# Mutating a nanobody against a PemK-like protein

The target is a PemK-like protein from *Bifidobacterium bifidum*: MAAIVIQADDDGGVAVKLTSNPTWHGAGDVQLPEYEHAGLTHLTTARCAQLVRFRRSDLQGFAGRLSRNDAIRVANAVGEVKPEEQVWL

The starting binder is a 113-residue nanobody: DVQLQASGGGSVQAGGSLRLSCVASQNISKFYALGWYRQVPGSQRERVALIILGLTYYAGSVEGRFTISRDNAKNSIYLQMNNLKPEDSAVYYCRARSRYDYWGQGTQVTVSS

The two are predicted to dock like this:
């Protein structure tokens, strides 16, 4: 599962789920037009209402960093999601 | 449970500065989002500043004048407000997000012309 890490500490952190499926437009979904800067090969949507807590042992690889503009898009979307709209995976 | 205690508000002349503080009762490193919001009576709270993904984001009306920061050792979040304008008058609330959404009690900022 591909994800964007939005918070991390020594033990693990929180990430948001990524999808390349363009048909969903739920709360907190934001497209990443500059996905290639992050090392992604397809137009990707960040599902900022779909959160996962991970341990460092769960990490399998590092694709890259979001561009500044895509990071801002994700930050804004995460900031707008209400707690009752969140799904913790 | 996490408690957020906001302080540092007050009255100031236009062009002045204030620094808001928000002290958390627990370690702030576990939050994925930290921010400051403000509210004028009769309006919805608006986002003023946000720290997320190691980045800072500001409302356009305050960019260049306000700075959000954090000090994990002191479990504190700050908002430095420079070149204050009367339209900055509001109650300012700190916010911290993890699985739960935590808000400070608010601190009043009043800017007179």
């Amino acid at each position: 599962m591909a994800a964007i890490v939005i918070q991390a500490d020594d033990d693990g952190g929180v990430a948001v789920k990524l999808t390349s499926n363009p048909t969903w437009h739920g709360a907190g979904d934001v497209q990443l037009p500059e996905y290639e800067h992050a090392g992604l090969t397809h137009l990707t949507t960040a599902r900022c209402a779909q959160l996962v807590r991970f341990r460092r042992s769960d990490l399998q690889g590092f694709a890259g960093r979001l561009s500044r503009n895509d990071a801002i898009r994700v930050a804004n979307a995460v900031g707008e999601v209400k707690p009752e709209e969140q799904v913790w995976l | 449970d996490v408690q957020l205690q906001a302080s540092g508000g007050g009255s100031v002349q236009a062009g002045g500065s204030l620094r808001l503080s928000c002290v958390a009762s627990q370690n702030i490193s576990k939050f994925y989002a930290l921010g400051w919001y403000r509210q004028v009576p009769g309006s919805q709270r608006e986002r003023v500043a946000l720290i997320i993904l190691g980045l800072t984001y500001y409302a356009g009306s305050v960019e260049g004048r306000f700075t959000i920061s954090r000090d994990n050792a002191k479990n504190s979040i700050y908002l430095q407000m420079n070149n204050l304008k009367p339209e900055d008058s509001a109650v300012y609330y700190c916010r911290a997000r993890s699985r739960y959404d935590y808000w400070g009690q608010g601190t009043q900022v009043t800017v007179s012309s």

The site centres on a target helix carrying Ala71, Ile72, Val74, Ala75, Asn76, Val78, Gly79 and Glu80. Nearby lie the target's strand residues Ile6, Gln7, Val14 and Leu51, and a stretch running from Val81 to Trp88. Numbering is sequential along each chain and follows no antibody scheme.

All structures and outcomes here are computed predictions, unchecked by experiment. Each candidate is built on the baseline, the best design so far, and compared with it.

## F31L

Is binding lost with F31L? Yes, predicted binding declines. Phe31 in the binder's CDR1 only grazes target Gln7, yet with leucine the complex cannot be modelled confidently. So slight a contact does not explain the drop, though the ring may help shape the loop.

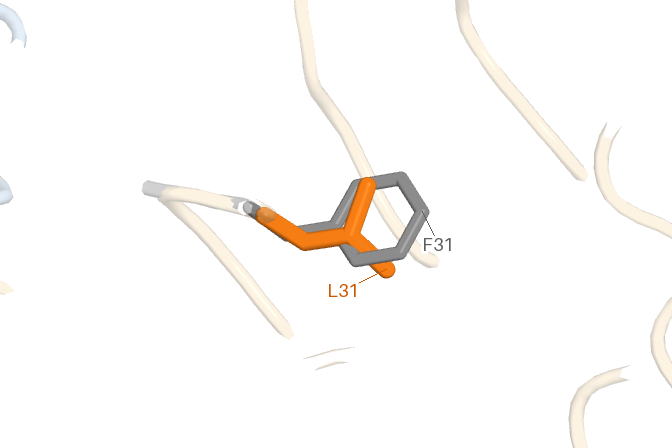
F31L, with the old side chain gray and the new one orange; target residues, blue in these close-ups, are too distant to appear here. Throughout, dashed lines are the polar contacts of just the one model drawn; only those that persist from model to model count as bonds in the text.

## T56D/R99K

Is T56D/R99K harmful or helpful? Neither, the prediction suggests. Position 56 in CDR2 has no lasting target contact as threonine or aspartate. In CDR3, Lys99 rests against target Trp88 as Arg99 does, plausibly because both offer the ring a long, positively charged side chain. A tie leaves the baseline unchanged.

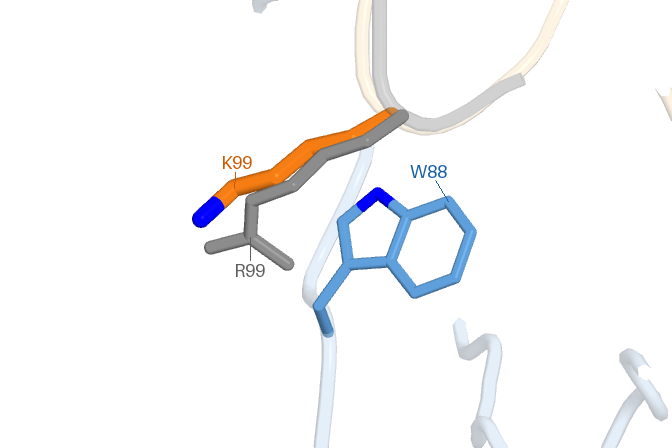
R99K beside target Trp88.

## Y32F/R99P

Would binding suffer with Y32F/R99P? Yes, it is predicted to suffer badly, and no reliable pose emerges. In the baseline, CDR1's Tyr32 nestles among target Ile6, Gln7, Val14, Leu51, Val78 and Trp88 and hydrogen-bonds to Gln86. Phenylalanine lacks its hydroxyl, while proline removes the long side chain at binder position 99 and constrains CDR3. Either could be responsible.

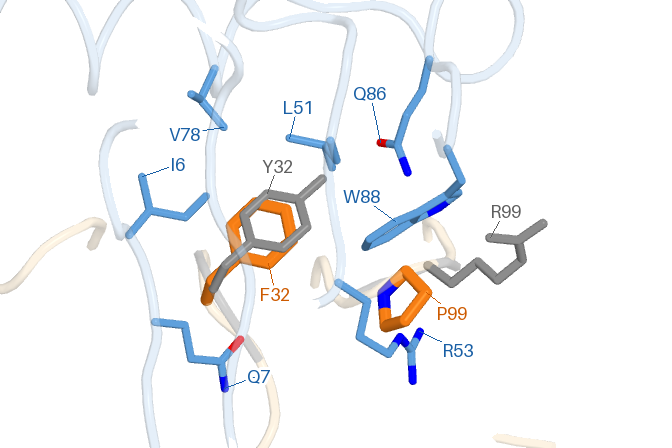
Y32F/R99P with target residues including Ile6, Val78, Gln86 and Trp88.

## K30V/S98W

Does K30V/S98W cost binding? Yes, modelled binding weakens. Lys30 in CDR1 merely brushes target Gln7, and Ser98 in CDR3 skims target Gln86 and Trp88. The candidate's placement is uncertain, so contacts offer little explanation. A branched valine or bulky tryptophan might distort its loop.

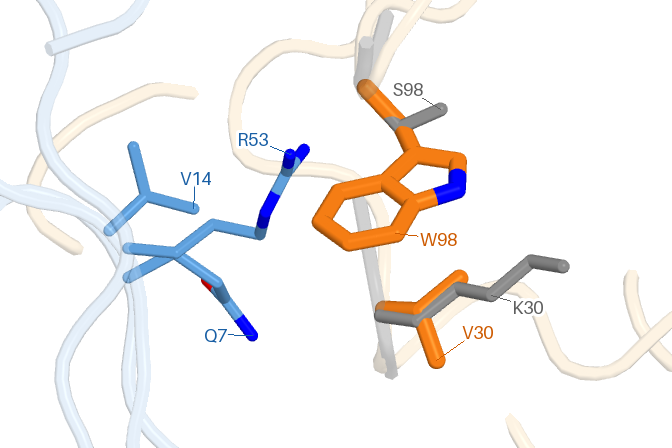
K30V/S98W with target Gln7, Val14 and Arg53.

## S29N/L53R

Does S29N/L53R hurt or help? It hurts greatly in the prediction, leaving no trustworthy pose. In the baseline, CDR1's Ser29 makes a backbone hydrogen bond with target Gln7, and CDR2's Leu53 lies against target Ile6 and Val74. Burying arginine's charge on that greasy patch is a plausible problem, though S29N may contribute.

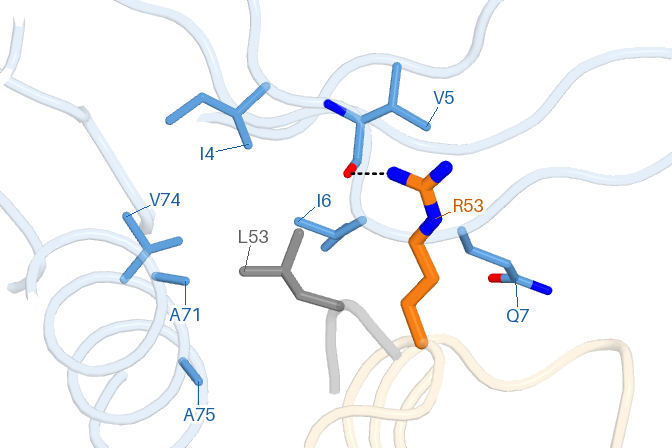
L53R with target residues including Ile6, Ala71, Val74 and Ala75.

## S98T/D101Y

If S98T/D101Y were made, would binding suffer? Yes, computed binding falls sharply. Both mutations are in CDR3, where Ser98 lies at the edge of the interface and Asp101 leans on target Pro83. The larger replacements may crowd the loop, but the modelled complex is too uncertain to tell.

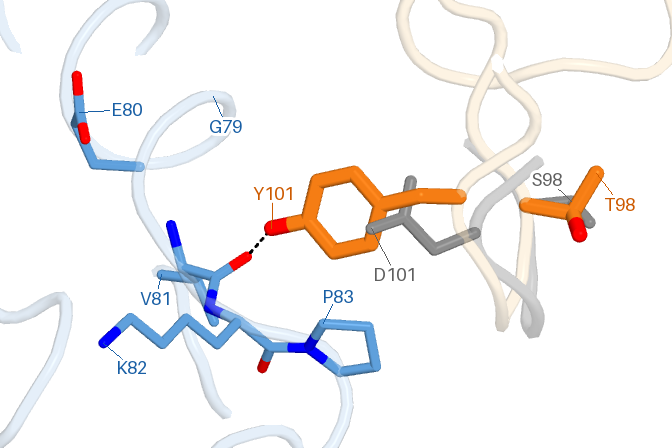
S98T/D101Y beside the target stretch from Gly79 to Pro83.

## I52A

Is binding lost with I52A? No, it is predicted to be preserved. Ile52 in CDR2 sits against target Ala75 and Val78, whereas alanine only just reaches Ala75. Isoleucine's bulk seems dispensable here, but without a gain the starting design remains the baseline.

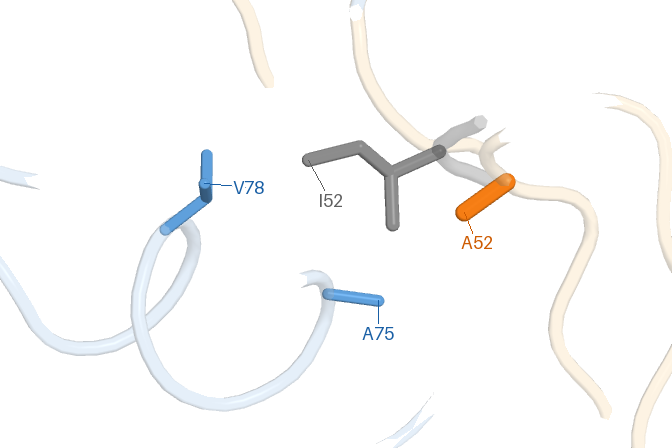
I52A facing target Ala75 and Val78.

## T56D

Is T56D alone harmful or helpful? Neither, according to the prediction. Binder position 56 again forms no stable contact, which probably explains why a new charge is tolerated. Together with T56D/R99K, this suggests that R99K is roughly neutral too.

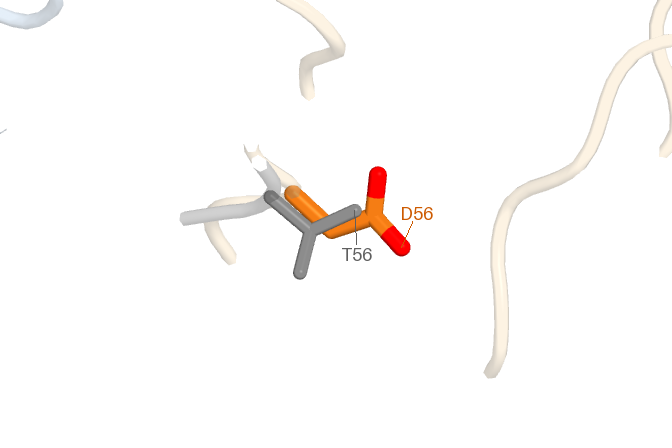
T56D, with no target residue near enough to draw.

## S29N/Y32N

Would S29N/Y32N weaken binding? Yes, a large loss is predicted, with no dependable pose. Asparagine can form hydrogen bonds, but it is probably too small and polar to replace the binder's Tyr32 ring among target Ile6, Leu51, Val78 and Trp88. However, S29N has now appeared in two poor candidates and cannot be cleared.

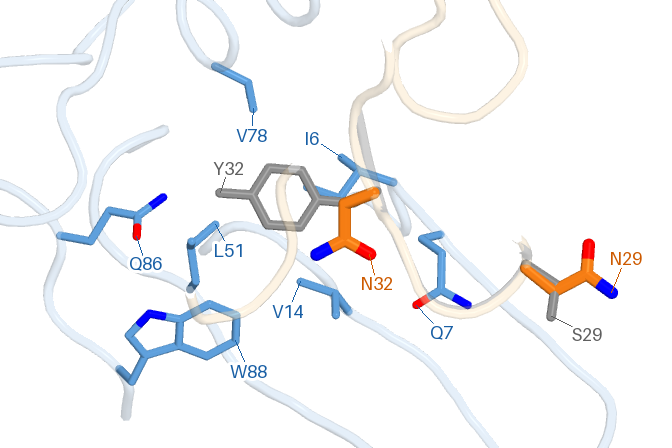
S29N/Y32N overlaid on the baseline pose, with target residues including Gln7, Leu51, Gln86 and Trp88.

## F31S/R97I

Does binding drop with F31S/R97I? Yes, it is expected to decline, and the pose becomes uncertain. Arg97 in CDR3 hydrogen-bonds to the target backbone at Val78 and Val81, which an isoleucine side chain cannot do. Replacing the binder's Phe31 is already unfavorable in F31L, so either mutation could account for the loss.

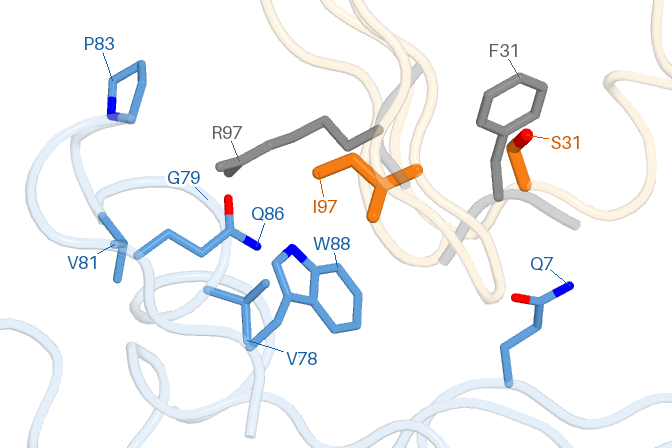
F31S/R97I with target residues including Gln7, Val78, Gly79 and Val81.

## Y57L

Is Y57L harmful or helpful? Very helpful, the prediction says. Tyr57 in CDR2 rests on target Ile72, while leucine settles against Ala75 and Asn76, a turn further along the target helix. The smaller, branched hydrophobic side chain may fit more closely over the low surface that alanine leaves. Y57L becomes the baseline.

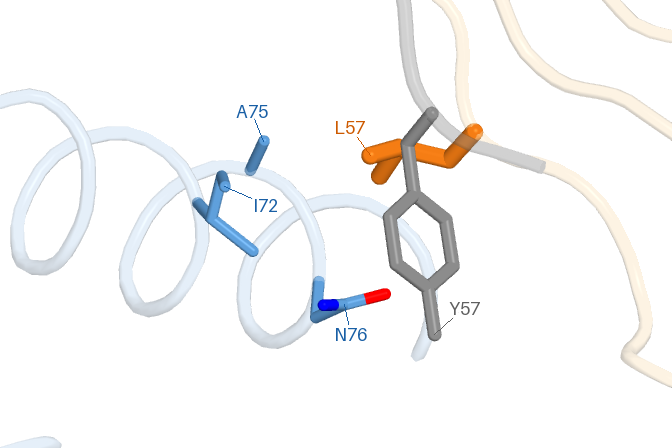
Y57L beside target Ile72, Ala75 and Asn76.

## R95S/D101S

Would binding suffer with R95S/D101S? Yes, in the model it does. In CDR3, Ser95 gives up arginine's light touch on target Gly79 and Pro83, while Ser101 still meets Pro83. The binder also loses hydrogen bonds from Tyr32 to target Gln86 and from Arg97 to the backbone of target Gly79. A new backbone hydrogen bond between its Arg99 and target Trp88 apparently cannot compensate. The original pair may help organize the loop.

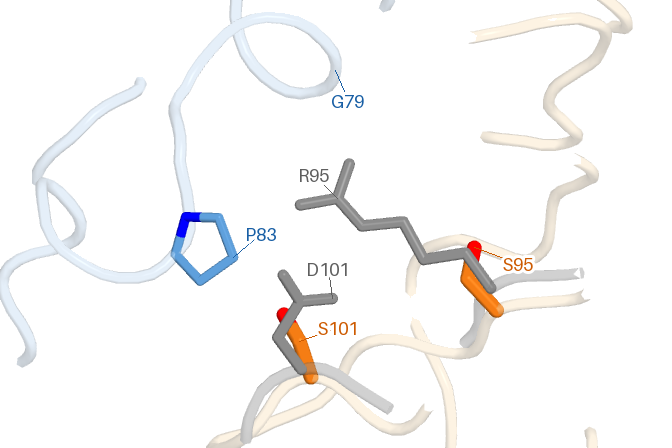
R95S/D101S near target Gly79 and Pro83.

## Y32W

Is binding lost with Y32W? Yes, predicted binding declines steeply. Tryptophan occupies the same pocket as the binder's Tyr32 but loses the hydrogen bond to target Gln86. CDR3 gains contacts with target Gln86 and Pro83, yet framework Arg47 loses its salt bridge to target Glu80, and CDR2's Leu55 and Leu57 part from target Ile72 and Ala75. The bigger ring seems to tilt the nanobody away from the helix.

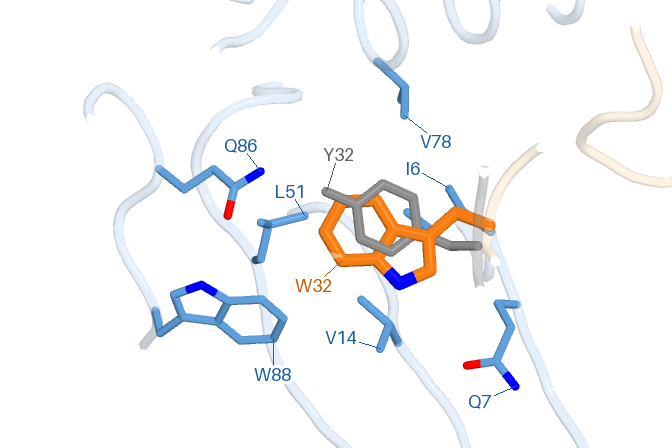
Y32W among target residues including Ile6, Leu51, Val78, Gln86 and Trp88.

## L57S/D101V

Does L57S/D101V hurt or help? It is predicted to hurt a great deal. The binder's Ser57 loses leucine's contact with target Ala75 and scarcely reaches Asn76, while its Val101 still touches target Pro83. Binder Arg47 and Arg97 lose hydrogen bonds to target Asn76 and Gly79 respectively, although Arg97 finds target Gln86. Lost packing at position 57 is a likely cause, but the two mutations are not separated.

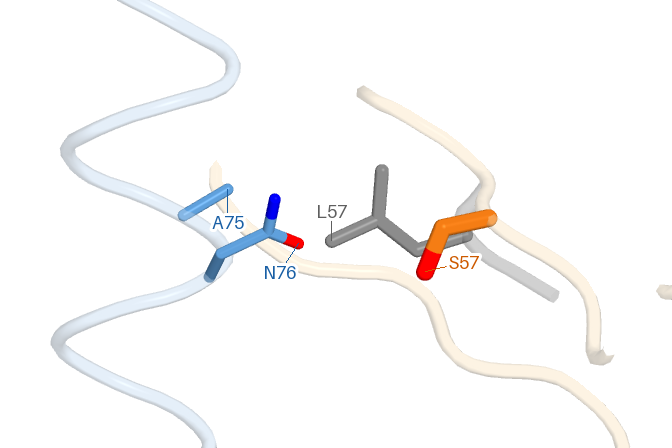
L57S facing target Ala75 and Asn76.

## I52A/S98G

If I52A/S98G were made, would binding suffer? No, predicted binding actually improves. The binder's Ala52 keeps target Ala75 but releases Val78, and its Gly98 grazes target Trp88 as serine does. Binder Leu50 now meets target Gly79, and Arg47 gains a hydrogen bond to the backbone of target Asn76 and packs against Glu80. The binder's Tyr32 slips off target Gln7.

Smaller side chains may let the nanobody settle closer to the helix. I52A alone is neutral in the starting design, so the gain could come from glycine, the pairing or the Leu57 background. Both mutations join the baseline.

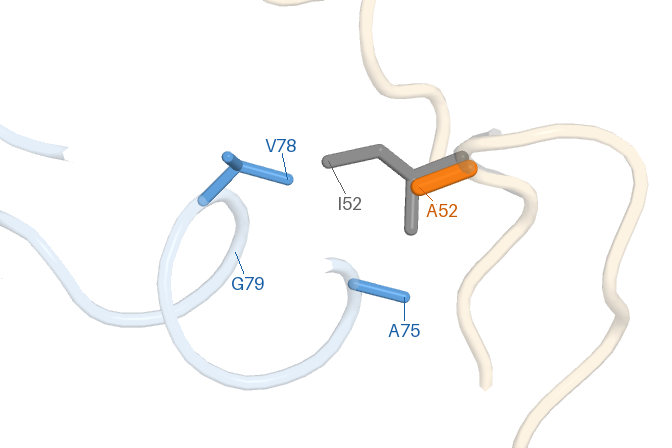
I52A with target Ala75, Val78 and Gly79.

## A52H/G98S

Does A52H/G98S cost binding? Yes, computed binding drops heavily, and no convincing pose remains. G98S only restores the serine of earlier baselines, which makes histidine the likelier cause. Binder position 52 accepts isoleucine or alanine against target Ala75, but a rigid, polar ring may not fit.

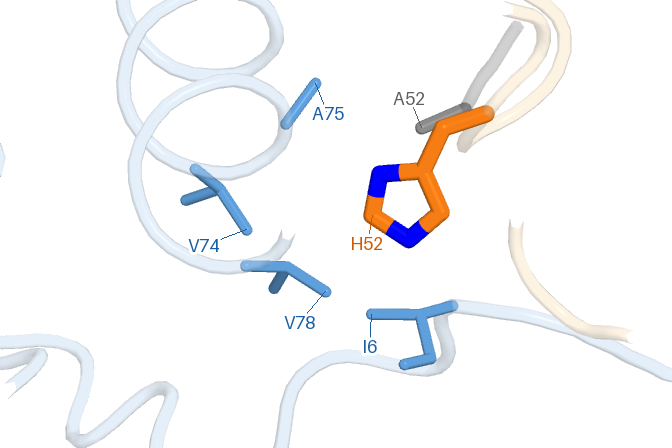
A52H with target Ile6, Val74, Ala75 and Val78.

## S29G/L53M

Is S29G/L53M harmful or helpful? Neither, as modelled. The binder's Gly29 keeps the backbone hydrogen bond with target Gln7, and its Tyr32 regains contact with that residue. Binder Met53 covers target Ile6, Val74 and Ala75 just as leucine does, consistent with a patch that accepts similarly sized hydrophobic side chains. The baseline stands.

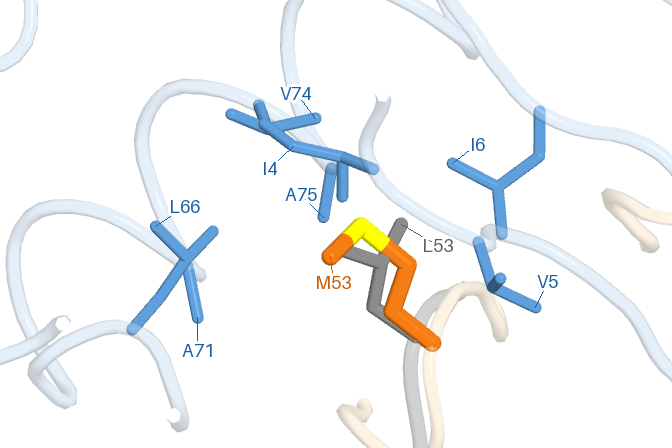
L53M with target residues including Ile6, Val74 and Ala75.

## What this target wants

The best design carries I52A/Y57L/S98G and is predicted to bind far better than the start, with a confidently modelled interface.

Its sequence is: DVQLQASGGGSVQAGGSLRLSCVASQNISKFYALGWYRQVPGSQRERVALIALGLTLYAGSVEGRFTISRDNAKNSIYLQMNNLKPEDSAVYYCRARGRYDYWGQGTQVTVSS

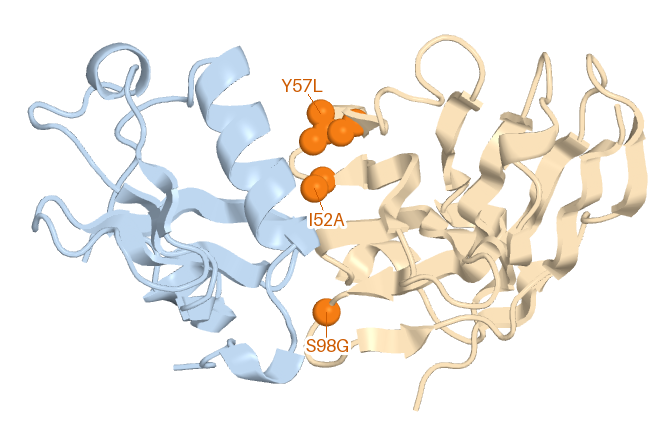
The final complex, with the target pale blue, the binder pale orange and the mutated side chains as orange spheres.

The predictions favor a compact hydrophobic CDR2 against the target helix. Leucine at binder position 57 gives the clearest gain, alongside Leu50, Leu55, alanine at 52 and leucine or methionine at 53. In CDR1, they favor Tyr32, whose ring fits among target Ile6, Leu51, Val78 and Trp88 while it hydrogen-bonds to Gln86.

Binder arginines supply much of the polar contact: Arg47 engages target Asn76 and Glu80, while Arg95 and Arg97 between them reach the target backbone at Val78, Gly79 and Val81. Arginine or lysine at binder position 99 suits target Trp88. The predictions also favor keeping the binder's Phe31 and Asp101, with serine or glycine at 29 and 98.

The clearest thing to avoid is tryptophan at binder position 32. With less certainty, because the mutations come in pairs, the predictions also disfavor other replacements for Tyr32, histidine at 52, arginine at 53, serine at 57, added bulk at 98 and the loss of Arg95 or Arg97.